Biochemist: Which surface does this nanobody cover on its target, the autoinducer 2-degrading protein LsrG from Thalassoglobus?

The target sequence is: MFIVTVNFKAKPDKIEEFREAILFQAKSSRDNEAGCQQFDVVISQDDPSRFFVYEIYDDAAAFEVHKNSPHSAITGERVPDLIEERDLQIWTKIDG

The starting nanobody is: QVKLEESGGGLVQAGGSLRLSCAASGSSISSYIVGWFRQAPGKEREFVADISSSGIFIYYADSVKGRFTIYRDNYKNTVYLQMNSLKPEDTAVYYCNALDLYTLEKYWGQGTQVTVSS

Predicted structure:
């Protein structure tokens, strides 16, 4: 399994627009990508501007399909203007 | 709690048009991402179109892009799917669904039948 995590910090005045964008992306990936096994969006209990995204793909090729999809392009044009921080990491599942 | 009711399905000849409605009751649809899916007999349910709560983000399946238009009227508490240039392969039961941006609850309608004759 190919695991992706992303930490976002939304701009304080853009939290609601970012929430709309990231949840639209999550729904689109779950609905339209056969290789997307899981796409979870969670928010910090302490800081409403902090979002964590947990994504599971079949393999690296499935993640490439995600990155190149038209629905990812639609949200991806807006997201850079909505956030202060983005930290993407890639993981391999070793147990579970 | 929102309830979704689809309407506007029916029998139409190939090349024709229909407009489906997904009417919400019980609460406002303004905080929802709304989509359309369809299911033909013996096939898995497939995505047709999504529209975000503000209408800023819209996505169509390749098979319907250019022929179908999704739009929302929050005043009428309704999301529409305008279907033009219909083909026999568009024959299916059409379902709307909604995802609340804040509660994250998901809702499905009952479906409306669309039949496109050749």

Structural biologist: It covers a helical face running from Glu16 to Asn32 and from Pro70 to Arg78. Numbering is sequential along each chain, with no antibody scheme. Every structure and binding outcome we discuss is computed rather than measured.

Biochemist: Does the nanobody mutant Gly55Ala/Leu101Ile bind more tightly or more loosely than the start?

Structural biologist: More tightly, by prediction, and it becomes the baseline. In CDR3, Ile101 keeps the backbone hydrogen bond to target Arg19 and the contact with Leu23, but loses Glu20. Binder Tyr59 loses contact with target Asn32, while position 55 in CDR2 still only grazes Glu20. These contacts don't explain the gain.

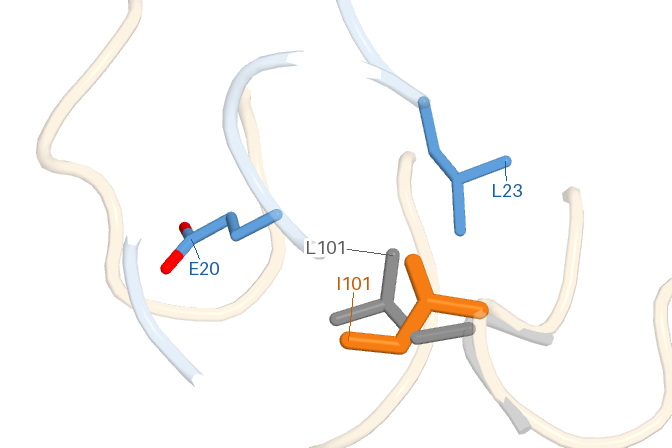
Leu101Ile, with the old side chain gray, the new one orange, and target Glu20 and Leu23 blue. Each close-up shows one of several predicted models, with close polar atoms joined by dashes; the text follows the consensus of the predictions, so the two can differ.

Biochemist: In which direction does Tyr59Leu push binding?

Structural biologist: Sharply downward, in the model. Tyr59 in CDR2 lies against target Phe24, Pro70, His71 and Ile74. Leucine may fit that patch poorly, but the mutant has no reliable placement to inspect.

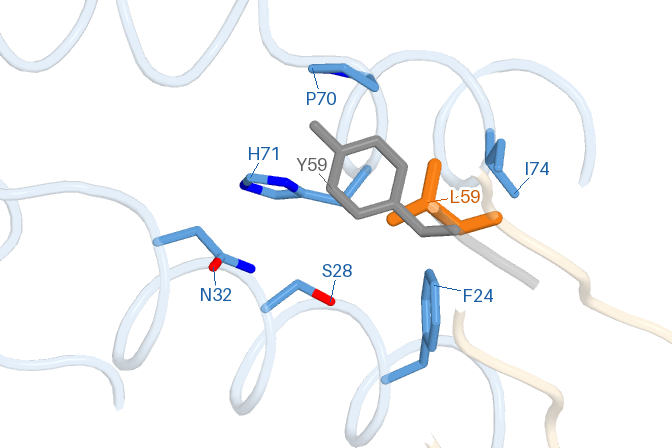
Tyr59Leu beside target Phe24, Pro70, His71 and Ile74.

Biochemist: How does Tyr59Trp/Asn97Gln alter recognition?

Structural biologist: Predicted recognition worsens greatly, and the complex becomes uncertain. Asn97 in CDR3 normally hydrogen-bonds to target Lys27. Longer glutamine could misplace that bond, or tryptophan could crowd the tyrosine's site.

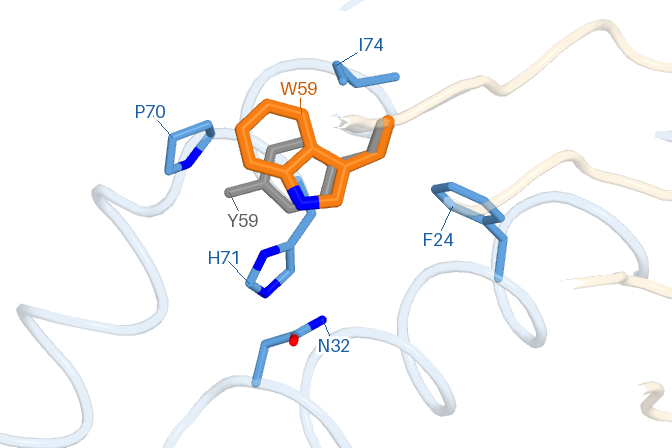
Tyr59Trp near target Phe24, Pro70, His71 and Ile74.

Biochemist: Suppose we introduce Ile33Tyr/Lys106Ile. What happens?

Structural biologist: Binding is expected to weaken greatly, with no dependable pose. Replacing CDR3's Lys106 removes a positive charge near target Arg30, but tyrosine may be too large where CDR1's Ile33 nestles against target Leu23, Phe24 and Lys27. Either mutation could be responsible.

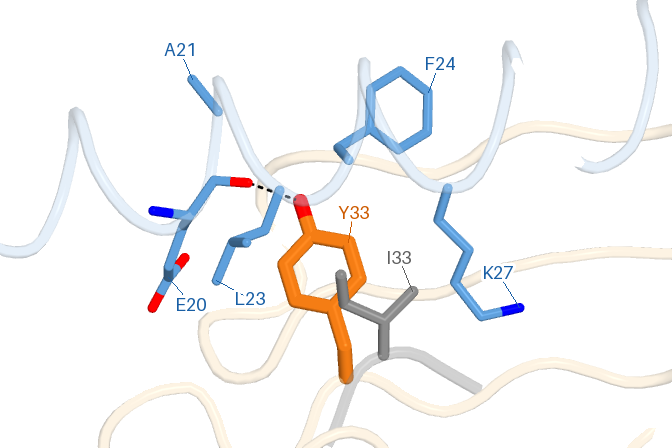
Ile33Tyr beside target Leu23, Phe24 and Lys27.

Biochemist: Is Asp50Asn tighter or looser than the baseline?

Structural biologist: Much looser, the prediction says. Asp50 in CDR2 touches target Phe24 and forms a salt bridge with Lys27, although it sits near the similarly charged Asp31. The mutant finds no convincing placement, suggesting that this baseline depends on the bridge.

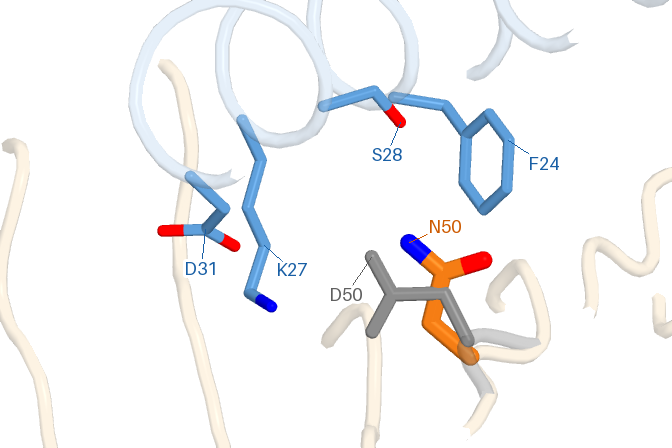
Asp50Asn laid onto the earlier design's pose, with target Phe24, Lys27, Ser28 and Asp31.

Biochemist: Which way does Asp50Val/Tyr59Leu move binding?

Structural biologist: Steeply down, as modelled, leaving the pose unclear. Valine cannot form the salt bridge to target Lys27, and Tyr59Leu is already costly alone, so valine's share is unknown.

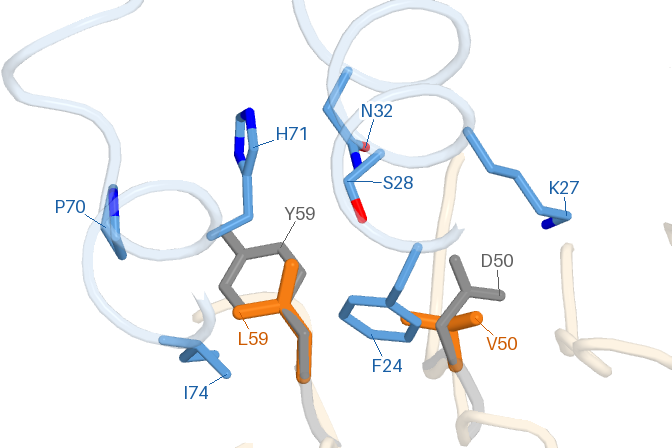
Asp50Val/Tyr59Leu laid onto the earlier design's pose, with target Phe24, Lys27, His71 and Ile74.

Biochemist: What does Phe57Leu/Ile101Leu do to recognition?

Structural biologist: It worsens in the prediction. Phe57 in CDR2 spans target Glu20, Ala21, Phe24, Ile74, Thr75 and Arg78, while the smaller leucine keeps only Ala21, Phe24 and Arg78. Binder Leu101 regains target Glu20, and binder Asp50 adds a hydrogen bond to Ser28. With paired mutations, I can't pin the decline on position 57.

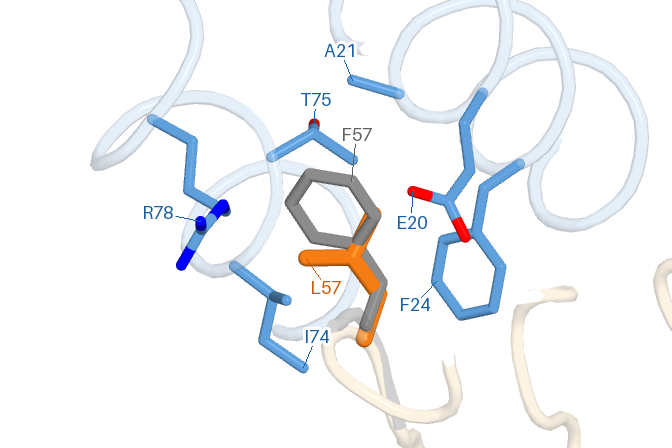
Phe57Leu among target Ala21, Phe24, Ile74 and Arg78.

Biochemist: What would happen with Asp50Asn/Ile56Thr?

Structural biologist: Computed binding would be far weaker, with no trustworthy arrangement. Binder Ile56 only brushes target Glu17 and Glu20. Asp50Asn, which removes the salt bridge, could account for the loss alone.

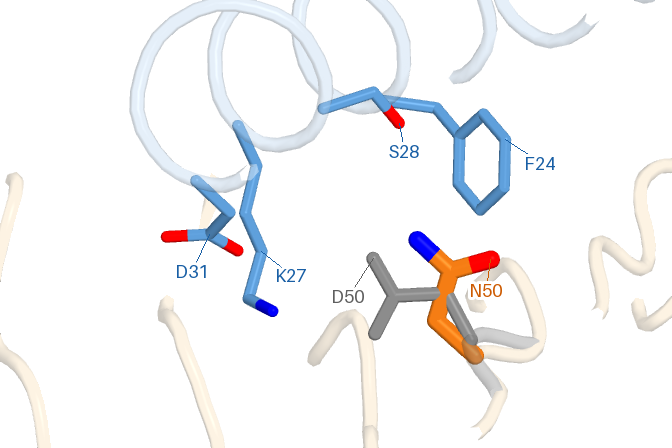
Asp50Asn laid onto the earlier design's pose, near target Lys27, Ser28 and Asp31.

Biochemist: Does Ile101Leu alone tighten or loosen binding?

Structural biologist: It loosens predicted binding greatly. Leucine keeps the backbone bond to target Arg19, still touches Leu23 and adds Glu20, so the contacts offer no explanation. With Ala55 present, isoleucine is favored, and this reversal could also account for the decline in Phe57Leu/Ile101Leu.

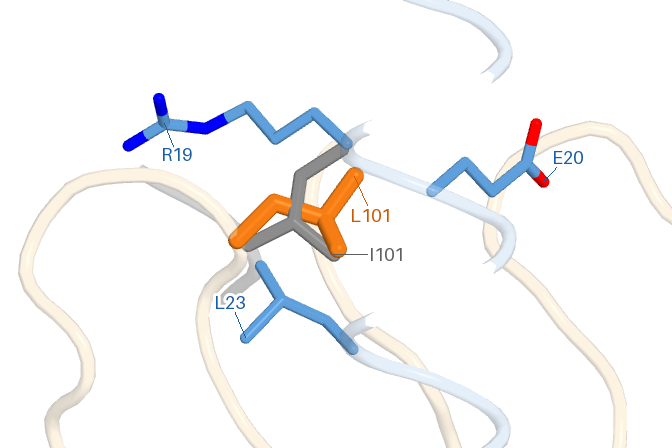
Ile101Leu beside target Arg19, Glu20 and Leu23.

Biochemist: Where does Phe57His send binding?

Structural biologist: Far downward in the model, without a settled pose. Histidine is smaller and more polar, so it probably substitutes poorly for a hydrophobic ring against target Ala21, Phe24 and Ile74.

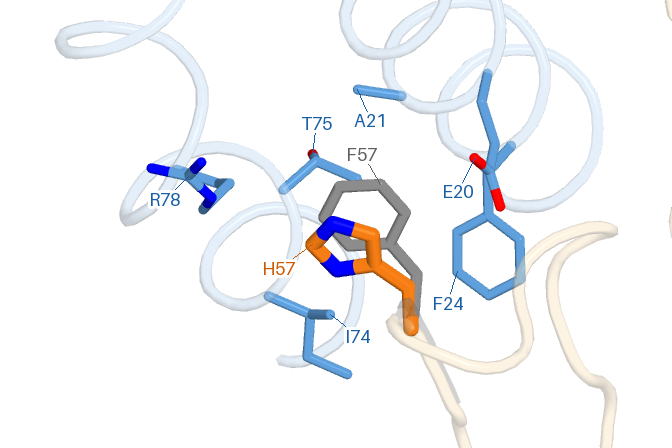
Phe57His laid onto the earlier design's pose, with target Ala21, Phe24, Ile74 and Arg78.

Biochemist: How does Ile58Leu affect recognition?

Structural biologist: Modelled recognition becomes much worse, and the placement is unreliable. Ile58 in CDR2 hardly reaches target Phe24 and Ile74, so direct contacts don't explain it. Its branching near the backbone may help position its neighbors Phe57 and Tyr59.

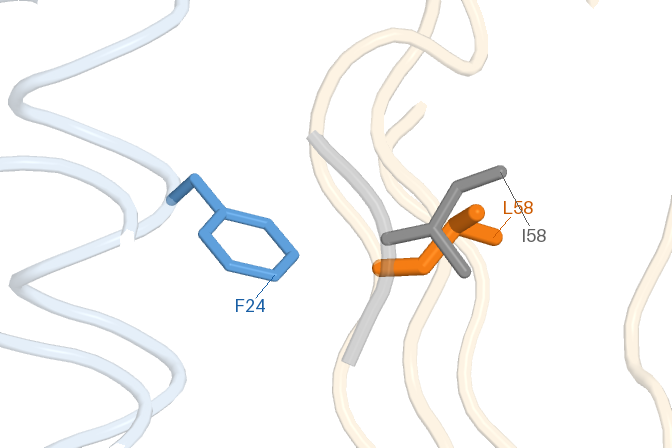
Ile58Leu near target Phe24.

Biochemist: Suppose Ser53Pro goes in. What follows?

Structural biologist: Binding is predicted to improve, and this becomes the baseline. Ser53 in CDR2 hydrogen-bonds to target Glu20 through both backbone and side chain. Proline gives up those bonds and rests against Glu20, which binder Ile101 now touches too. Its ring may hold the loop in a shape suited to binding.

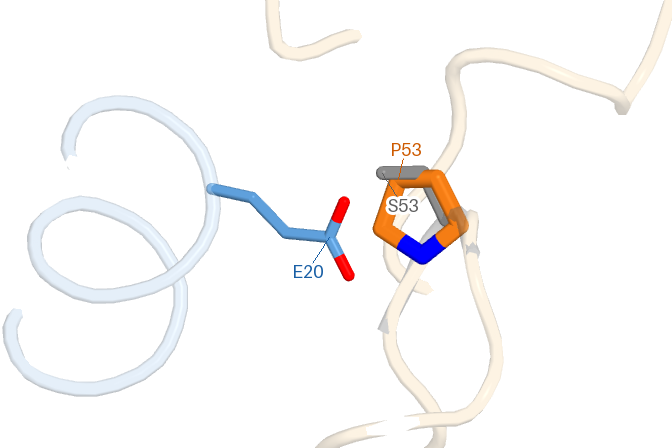
Ser53Pro beside target Glu20.

Biochemist: Is Tyr59Val tighter or looser than that baseline?

Structural biologist: Neither; predicted binding is about the same, so Tyr59 stays. Valine keeps target Phe24, Pro70 and His71 but loses Ile74, while binder Asp50 gains a hydrogen bond to Ser28. A ring thus seems dispensable here. The contrast with leucine could reflect valine's shape or the arrival of Pro53.

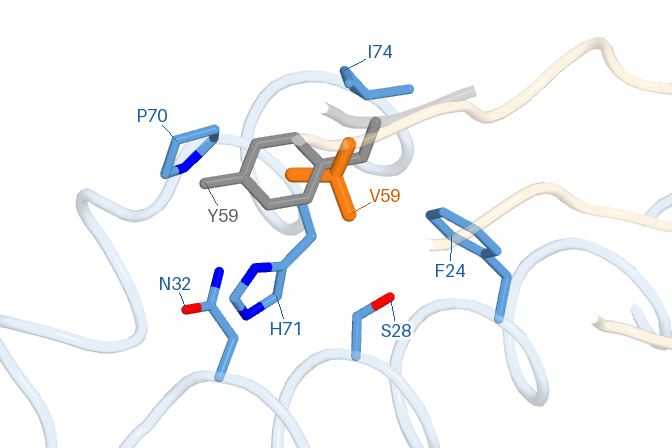
Tyr59Val beside target Phe24, Pro70, His71 and Ile74.

Biochemist: In which direction does Asp50Asn push binding on this baseline?

Structural biologist: Upward, by prediction, and it is carried forward. Asn50 still touches target Phe24 and trades the salt bridge for hydrogen bonds to Lys27, Ser28 and Asp31, removing the like-charge pairing with Asp31. Binder Phe47 gains contact with Asp31, and binder Tyr59 touches Ser28 and hydrogen-bonds to Asn32, although binder Leu104 eases away from Leu23.

Only Pro53 distinguishes this from the earlier Asp50Asn single mutant. Perhaps a stiffer loop lets a neutral hydrogen-bond network replace the charge attraction.

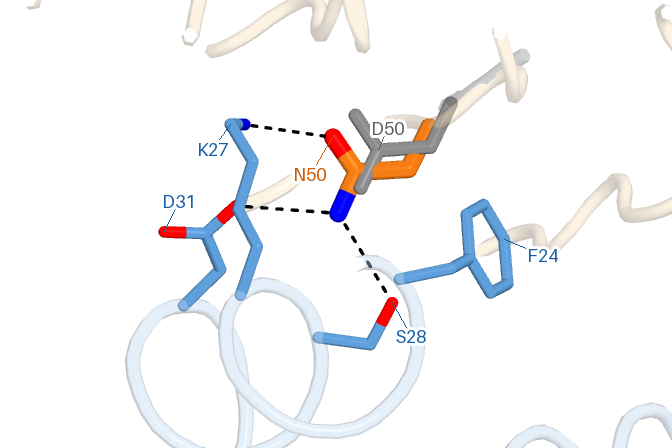
Asp50Asn among target Phe24, Lys27, Ser28 and Asp31.

Biochemist: How does Gly35Gln change recognition?

Structural biologist: It worsens sharply in the model. Gly35 in CDR1 scarcely meets target Lys27, whereas glutamine presses against it and hydrogen-bonds to Asp31. But binder Asn50 loses its bonds to both, and binder Phe47 loses Asp31. The added side chain appears to disrupt a better network.

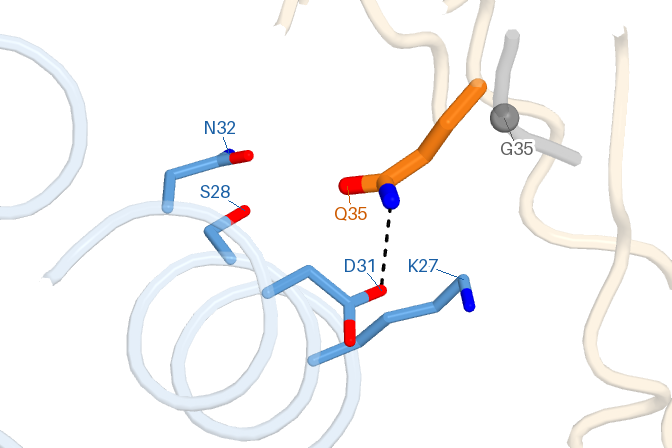
Gly35Gln near target Lys27, Ser28, Asp31 and Asn32.

Biochemist: If we introduce Ile58Val, what happens?

Structural biologist: Little change is predicted, and Ile58 stays. Both side chains only skim target Phe24 and Ile74. Valine shares isoleucine's beta branching, which leucine lacks, consistent with a role in supporting the backbone.

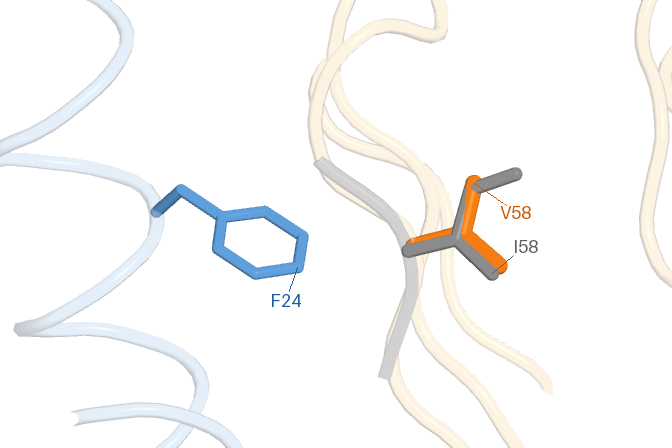
Ile58Val near target Phe24.

Biochemist: Does Gly35Gln/Leu104Tyr bind more tightly or more loosely?

Structural biologist: Far more loosely, as computed, with no credible pose. Leu104 in CDR3 only grazes target Leu23 in the baseline. Since Gly35Gln is damaging alone, tyrosine's effect remains unknown.

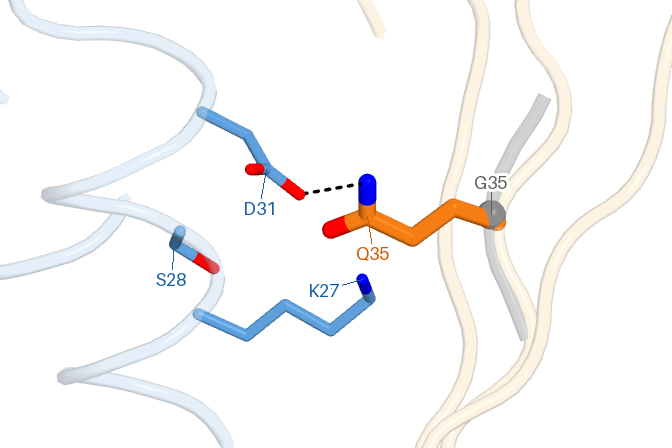
Gly35Gln beside target Lys27, Ser28 and Asp31.

Biochemist: Which way does Leu99Arg take binding?

Structural biologist: Strongly downward in the prediction, leaving the complex uncertain. Leu99 in CDR3 leans on target Lys27. Arginine would bring positive charge near that lysine and Arg30, so repulsion is plausible.

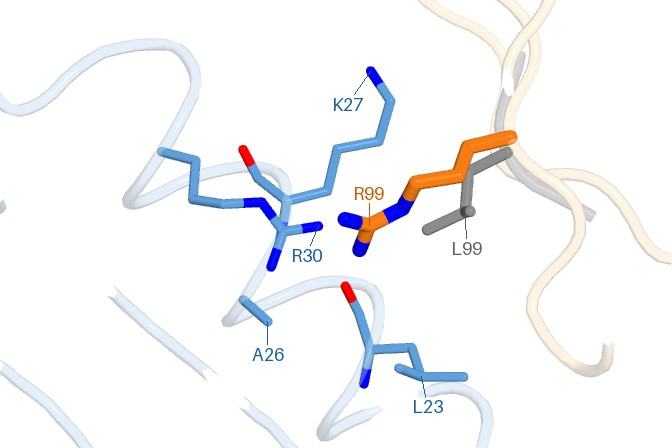
Leu99Arg laid onto the earlier design's pose, with target Leu23, Ala26, Lys27 and Arg30.

Biochemist: Which design is best overall?

Structural biologist: The one carrying Asp50Asn/Ser53Pro/Gly55Ala/Leu101Ile. It is predicted to bind far better than the start, with a confidently modelled interface.

Its sequence is: QVKLEESGGGLVQAGGSLRLSCAASGSSISSYIVGWFRQAPGKEREFVANISPSAIFIYYADSVKGRFTIYRDNYKNTVYLQMNSLKPEDTAVYYCNALDIYTLEKYWGQGTQVTVSS

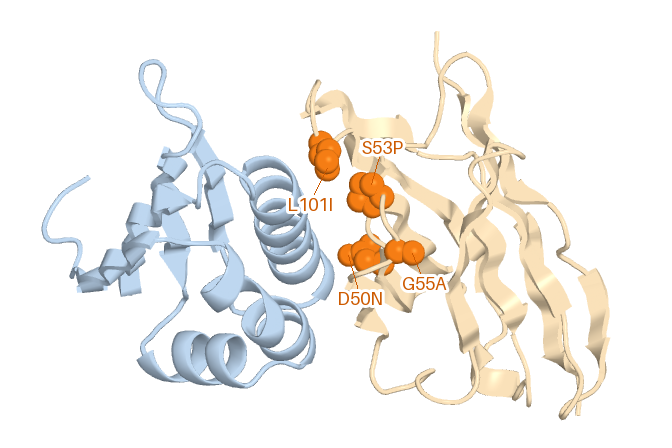
The final complex, with the target pale blue, the binder pale orange, and side chains that differ from the start as orange spheres.

Biochemist: What does this target want from a binder?

Structural biologist: The predictions favor hydrophobic cover over target Leu23, Phe24 and Ile74, supplied by binder Ile33, Phe57, Tyr59 and Ile101. Around it sit hydrogen bonds from binder Ser52 and Ser54 to target Glu20, from Tyr102 to target Glu16, and from Asn97 to target Lys27. On the binder, they favor proline at 53 and, with it, asparagine at 50; without that proline, aspartate does much better. Valine is tolerated at 58 or 59 in designs carrying Pro53.

They disfavor glutamine in place of Gly35, histidine at 57, arginine at 99, and leucine at 58, 59 or 101 in the backgrounds where those appear. Side-chain shape and loop context seem to matter more here than simply adding contacts.